# Editing a nanobody against MftB

The target is the bacterial mycofactocin biosynthesis chaperone MftB.

Target sequence: MRSESVCLLNEGVQVRSERFGLLFYDYRGPRLYFLPTKDLIKDHFFNGKHTVSNLIEYICAKHREWPCLMVKKWLNHALDMLEGKGLIYEQSVC

Starting nanobody, numbered sequentially along the chain: QLQLQESGPGLVKPSETLSLTCTVSGGSILAGLYLWGWIRQPPGKGLEWIGHIDIFGKTKYEPSLENRVTISVDTSKNQFSLKLSSVTAADTAVYYCARRLYGTPIDHRGQGTLVTVSS

All structures and binding effects here are model predictions, so experiments might show something different.

## L30I/K58D

The binder's Leu30, in CDR1, rests against target Lys73, Trp74 and His77, while Lys58 in CDR2 has no steady partner. Would the binder bind better or worse after L30I/K58D?

Result: Worse, by prediction, so the starting design remains the incumbent, the best so far. Ile30 loses target Trp74, and Asp58 hydrogen bonds to target Trp66 but sits near the like-charged Glu65. Lost packing or repulsion could be responsible.

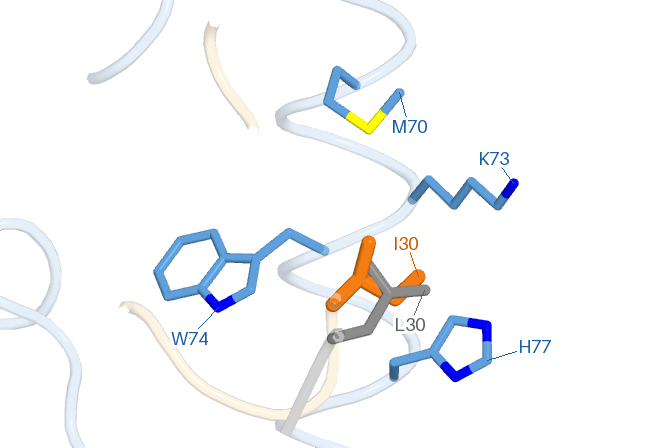
L30I beside target Lys73, Trp74 and His77, with the old side chain gray, the new one orange and target residues blue. Here and below, any dashes link polar atoms that lie close in one sampled model; the discussion ignores those that don't recur across predictions.

## G32F/G103T

The binder's Gly32 in CDR1 grazes target Pro36 and Trp74, and Gly103 in CDR3 grazes target Phe20. How does G32F/G103T change binding?

Result: It sharply erodes predicted binding, and the incumbent stays. The model cannot place this variant reliably. Either glycine may occupy a spot too tight for its replacement.

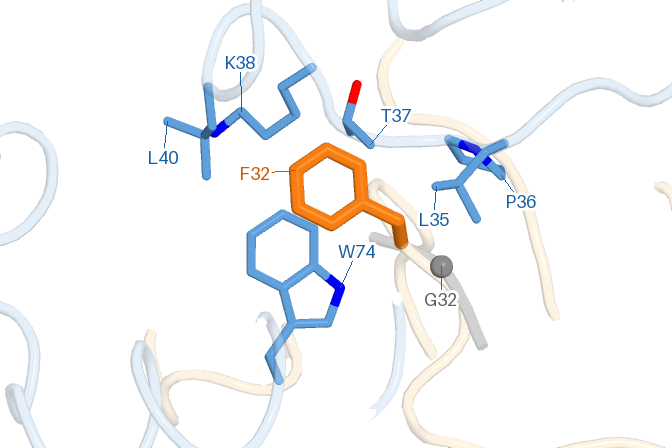
G32F, laid onto the incumbent's pose, near target Pro36 and Trp74.

## I55F/F56V

In the binder's CDR2, Ile55 leans on target Trp74, and Phe56 on target Trp66, Met70 and Val71. How would I55F/F56V change the interaction?

Result: It would weaken it greatly, the model predicts, and both edits are dropped. No convincing binding arrangement emerges. Both positions remain hydrophobic, which suggests that the placement of the ring matters.

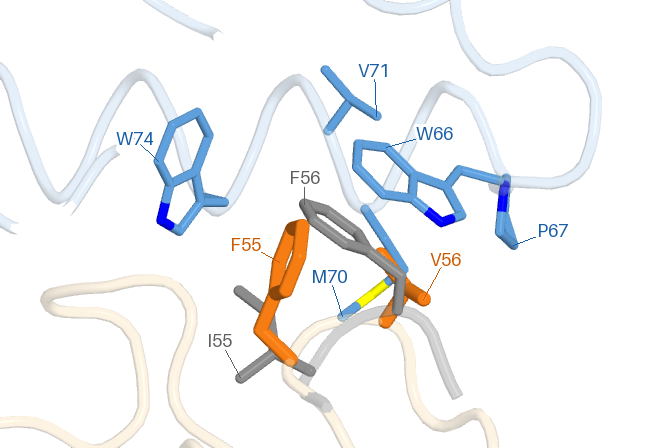
I55F and F56V with target Trp66, Met70, Val71 and Trp74.

## D54G/I55V

The binder's Asp54 in CDR2 makes no lasting contact, and its neighbor Ile55 meets target Trp74. Would binding be better or worse after D54G/I55V?

Result: Worse in the model, so the incumbent holds. Val55 loses target Trp74 and only brushes Met70, while binder Leu101 loses target Phe20 and Phe34. Valine may be too short, or glycine may loosen the loop.

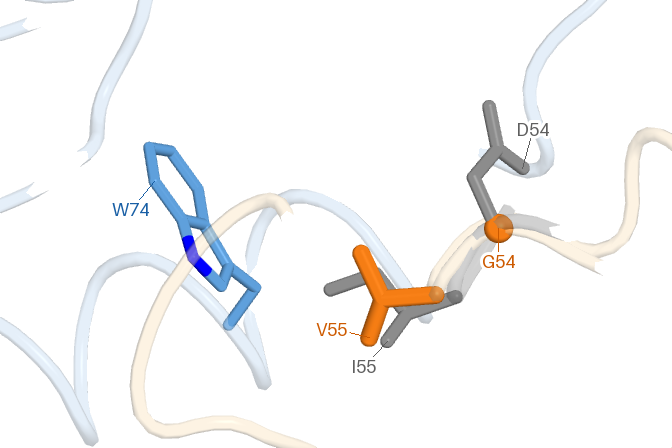
D54G and I55V with target Trp74.

## G32F/I55V

This variant enlarges binder Gly32, which skims target Pro36 and Trp74, and shortens binder Ile55, which lies against that same tryptophan. What does G32F/I55V do to binding?

Result: It severely erodes computed binding, and neither edit is kept. There is no dependable pose. Since the previous Val55 variant still docks, crowding by Phe32 is the likelier cause.

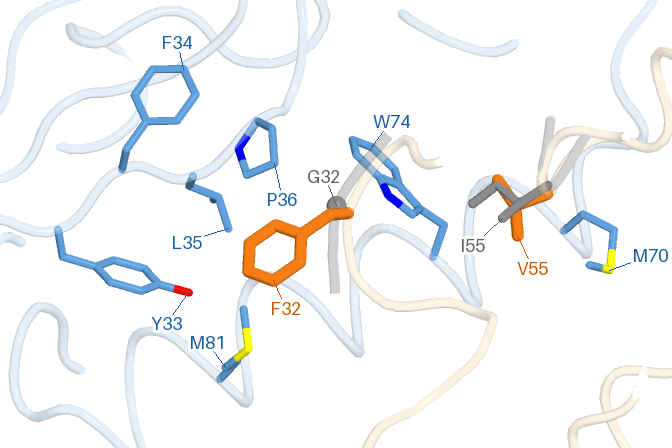
G32F and I55V near target Pro36, Met70 and Trp74.

## A31G/Y102E

The binder's Ala31 in CDR1 touches target Met81, and Tyr102 in CDR3 lies against target Phe20 and Lys38. How would A31G/Y102E change the interaction?

Result: It is predicted to strengthen it, and this variant becomes the incumbent. Gly31 lightly touches target Leu35, Pro36, His77 and Met81, and Glu102 just reaches target Phe20. Binder Leu33 gains packing against target Pro36, though binder Leu101 loses Phe20 and Phe34. Glycine may let CDR1 settle closer, but the contacts do not clearly explain the gain.

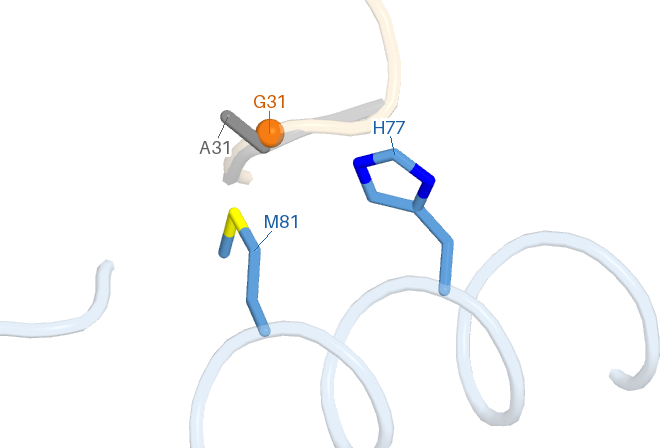
A31G beside target His77 and Met81.

## G31M/L101M

The binder's Gly31 now skims the target around His77 and Met81, while Leu101 in CDR3 rests on target Pro36. Would the binder do better or worse with G31M/L101M?

Result: Far worse, according to the model, so the incumbent stands. Met31 reaches target Met81, Met101 meets target Phe34 and Pro36, and binder Glu102 gains a salt bridge to target Lys38. Those gains do not explain the drop. Binder Leu33 loses its packing against target Pro36, so bulk at 31 may displace CDR1.

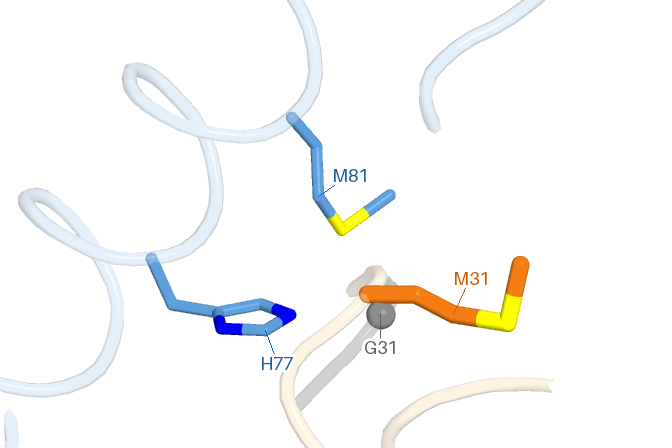
G31M beside target His77 and Met81.

## G31H/F56V

Binder Gly31 makes only glancing contacts, whereas binder Phe56 spans target Leu40, Trp66, Met70 and Val71. Briefly, how does G31H/F56V affect binding?

Result: It erodes predicted binding heavily and is set aside. His31 meets target Met81, but Val56 retains only target Trp66. Binder Leu30 loses target Trp74, and binder Leu33 again loses its Pro36 packing. A crowded CDR1 and an underfilled hydrophobic patch could both contribute.

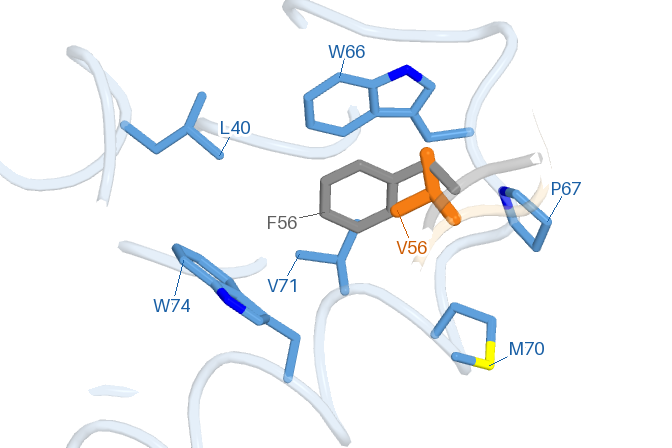
F56V with target Leu40, Trp66, Met70 and Val71.

## G32D/I55V

The binder's Gly32 sits at the edge of target Pro36 and Trp74, and its Ile55 presses on that tryptophan. How would G32D/I55V alter the interaction?

Result: It would weaken it greatly in the model, leaving the incumbent in place. Asp32 contacts target Pro36, Val55 only grazes target Met70 and Trp74, and the binder's framework Thr75 loses its hydrogen bond to target Lys73. A charge in such nonpolar surroundings is probably costly, as is the thinner packing at 55.

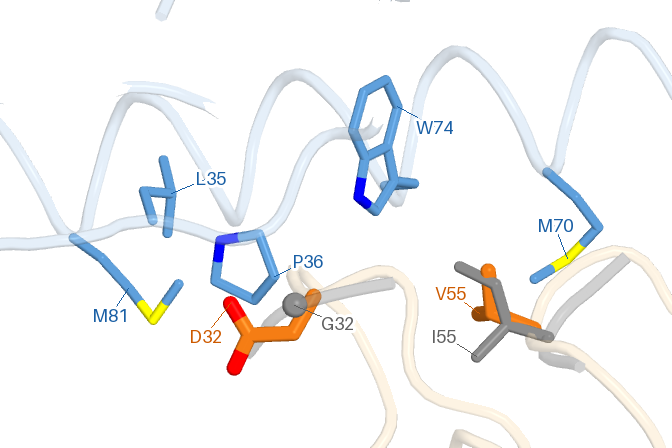
G32D and I55V near target Pro36, Met70 and Trp74.

## K58E/G103E

Neither Lys58 in the binder's CDR2 nor Gly103 in its CDR3 holds a steady contact in the incumbent. Would binding be better or worse after K58E/G103E?

Result: Better, the model predicts, and both edits join the incumbent. Glu103 forms a salt bridge with target Arg19 and lies against Phe20. Glu58 packs against target Trp66 and hydrogen bonds to it. These gains seem to outweigh the nearby negative charge of target Glu65. Glutamate's extra methylene may allow packing that the earlier Asp58 lacks.

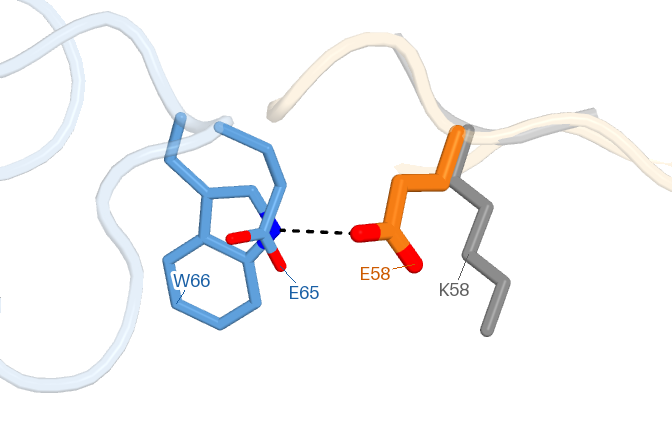
K58E beside target Glu65 and Trp66.

## D54M/T104L

The binder's Asp54 makes faint contact with target Lys38, and Thr104 in CDR3 has no regular partner. What does D54M/T104L do to binding?

Result: It boosts predicted binding, and this variant takes over as the incumbent. Met54 settles against target Trp66, and Leu104 against target Phe20. Binder Phe56 adds target Trp74, Leu101 regains target Phe20, and Glu102 forms a salt bridge with target Lys38. Covering aromatic rings with nonpolar side chains plausibly helps, though neither edit can be credited alone.

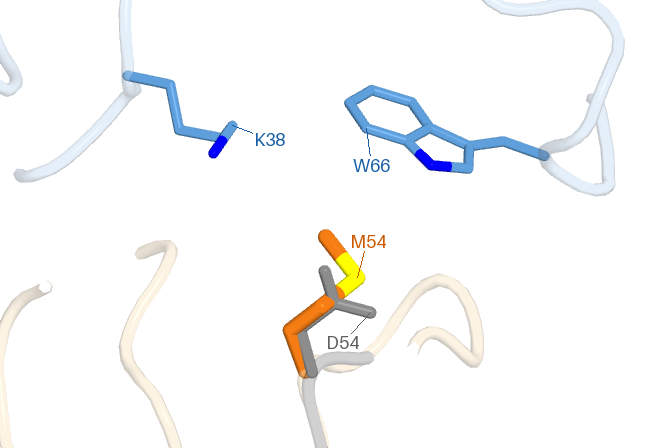
D54M beside target Lys38 and Trp66.

## G32F/E102Y

Binder Gly32 brushes target Leu35, Pro36 and Trp74, while binder Glu102 touches target Phe20 and pairs with Lys38. How would G32F/E102Y change the interaction?

Result: It is expected to weaken it drastically, so the incumbent stays. The model finds no trustworthy pose. Tyrosine cannot form the salt bridge, but the starting design docks with Tyr102, so suspicion falls mainly on Phe32.

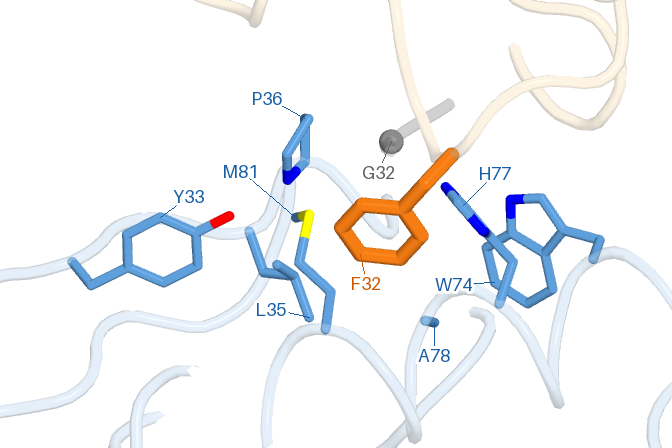
G32F among target Leu35, Pro36 and Trp74.

## S28G/F56I

The binder's Ser28 in CDR1 just reaches target His77, and its Phe56 covers target Trp66, Met70, Val71 and Trp74. Would the binder bind better or worse after S28G/F56I?

Result: Much worse, by prediction, and the edits are discarded. Gly28 has no steady contact, and Ile56 misses target Val71. Binder Met54 loses target Trp66 and binder Leu33 loses target Leu40, although CDR1 gains backbone hydrogen bonds. Isoleucine may fit this patch less well than a flat ring, and glycine may add unhelpful flexibility.

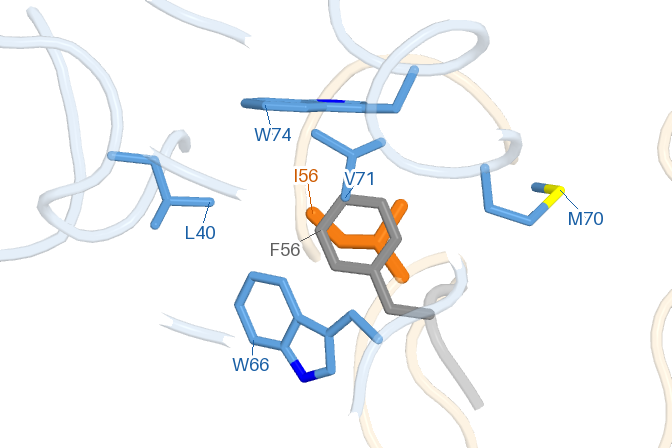
F56I with target Trp66, Met70, Val71 and Trp74.

## G32I/I55Y

Both edits add bulk near target Trp74, which binder Gly32 grazes and binder Ile55 rests against. In short, how does G32I/I55Y change binding?

Result: It deeply erodes modelled binding, and the incumbent holds. No reliable complex is available to inspect. A branched side chain at 32 or a ring at 55 could obstruct the approach to the tryptophan.

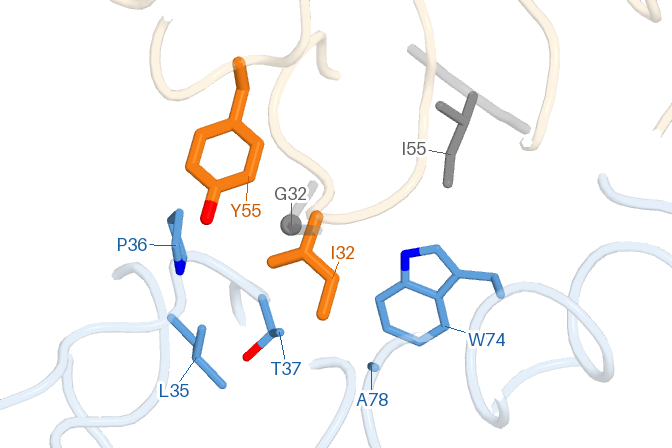
G32I and I55Y near target Leu35, Pro36 and Trp74.

## L101Q/E103S

In the binder's CDR3, Leu101 contacts target Phe20, Phe34 and Pro36, and Glu103 pairs with target Arg19 while touching Phe20. How would L101Q/E103S affect the interaction?

Result: It would weaken it, the model says, so neither edit is kept. Ser103 still touches target Phe20 but lacks the salt bridge. Gln101 keeps target Phe34 and Pro36, but both it and binder Leu104 lose Phe20. The missing charge pair and poorer nonpolar cover are both plausible causes.

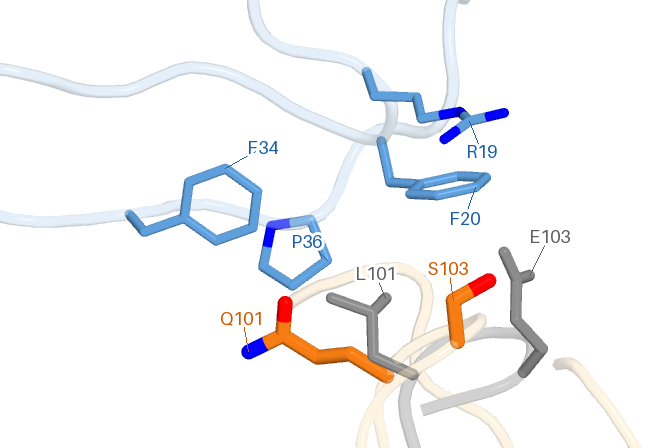
L101Q and E103S with target Arg19, Phe20, Phe34 and Pro36.

## L30R/F56L

Binder Leu30 lies along target Lys73, Trp74 and His77, and binder Phe56 covers the adjoining patch around target Met70. Would binding be better or worse after L30R/F56L?

Result: Far worse in the prediction, and the incumbent remains. The variant cannot be docked with confidence. Arginine may be repelled by target Lys73, and leucine offers less surface than phenylalanine.

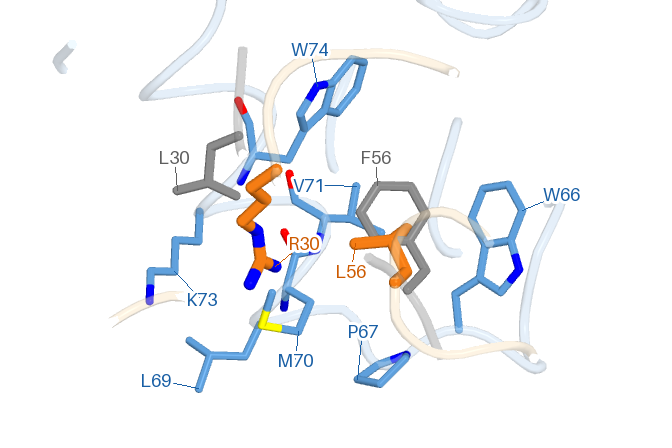
L30R and F56L, laid onto the incumbent's pose, near target Trp66, Met70, Lys73 and Trp74.

## F56V/E103D

These edits shorten binder Phe56, which meets target Trp66, Met70, Val71 and Trp74, and binder Glu103, which meets target Arg19 and Phe20. What does F56V/E103D do to binding?

Result: It erodes predicted binding, and the incumbent is unchanged. Val56 keeps the same partners, while Asp103 keeps the salt bridge but loses target Phe20. Binder Met54 loses its packing with target Trp66, Glu58 its hydrogen bond there, and Leu30 its contact with target Trp74. Shorter side chains may preserve some contacts at their neighbors' expense.

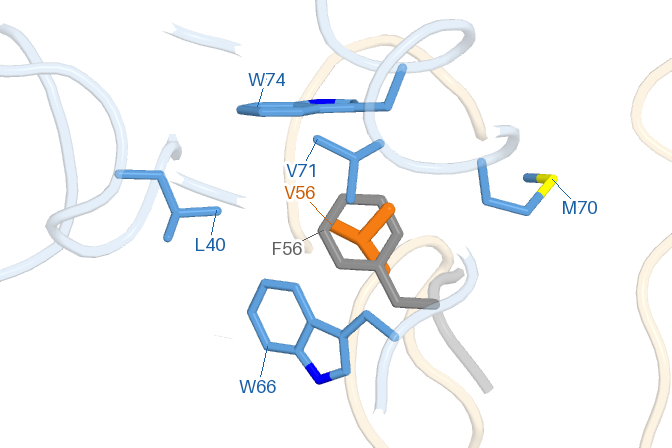
F56V with target Trp66, Met70, Val71 and Trp74.

## G32Y/L33E

Binder Gly32 skims target Leu35, Pro36 and Trp74. Next to it, Leu33 makes a backbone-to-backbone hydrogen bond with target Pro36 and nestles among Thr37, Lys38, Leu40 and Trp74. How would G32Y/L33E change the interaction?

Result: It is predicted to weaken it severely, and both edits are dropped. The model settles on no credible pose. Tyrosine probably crowds the loop, while glutamate would bring a charge into a largely nonpolar site.

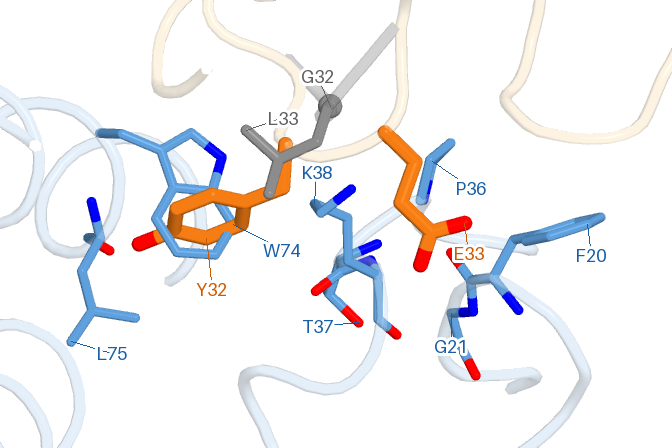
G32Y and L33E, laid onto the incumbent's pose, near target Pro36, Lys38 and Trp74.

## The final design: A31G/D54M/K58E/Y102E/G103E/T104L

The best design overall combines A31G/Y102E, K58E/G103E and D54M/T104L. It is predicted to bind far better than the start, with a confidently modelled interface.

Final sequence: QLQLQESGPGLVKPSETLSLTCTVSGGSILGGLYLWGWIRQPPGKGLEWIGHIMIFGETKYEPSLENRVTISVDTSKNQFSLKLSSVTAADTAVYYCARRLEELPIDHRGQGTLVTVSS

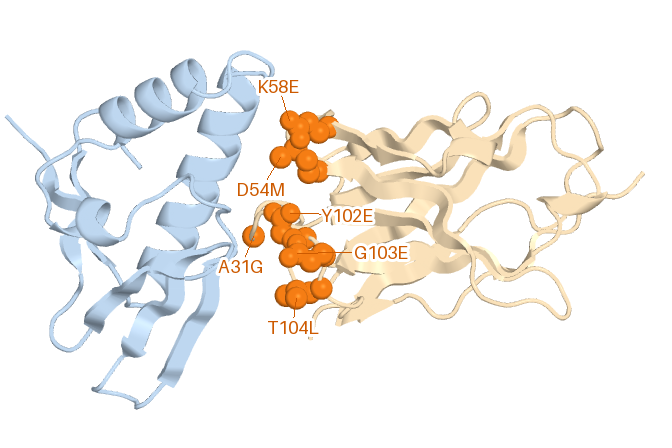
The whole final complex, with the target pale blue, the binder pale orange and side chains that differ from the start as orange spheres.

## What MftB wants from a binder

The predictions favor hydrophobic contacts backed by well-placed glutamates, although paired edits make each single-position preference an inference.

In the binder's CDR1, they favor Leu30 against the target helix bearing Trp74, and Leu33 and Tyr34 beside target Pro36, with Leu33 supplying a backbone hydrogen bond. Positions 31 and 32 do best small. Every variant replacing Gly32 fares far worse.

In CDR2, they favor nonpolar Met54, Ile55 and aromatic Phe56 over target Trp66, Met70, Val71 and Trp74. Binder Glu58 adds a hydrogen bond to target Trp66, as framework Thr75 does to target Lys73.

In CDR3, they favor Leu101 and Leu104 around target Phe20, with Glu102 and Glu103 touching that ring while pairing with target Lys38 and Arg19, respectively.

The predictions argue against bulk at binder positions 31 and 32, charge at 30, 32 or 33, resizing Ile55, removing the ring at 56, and polar or shorter CDR3 replacements that uncover target Phe20.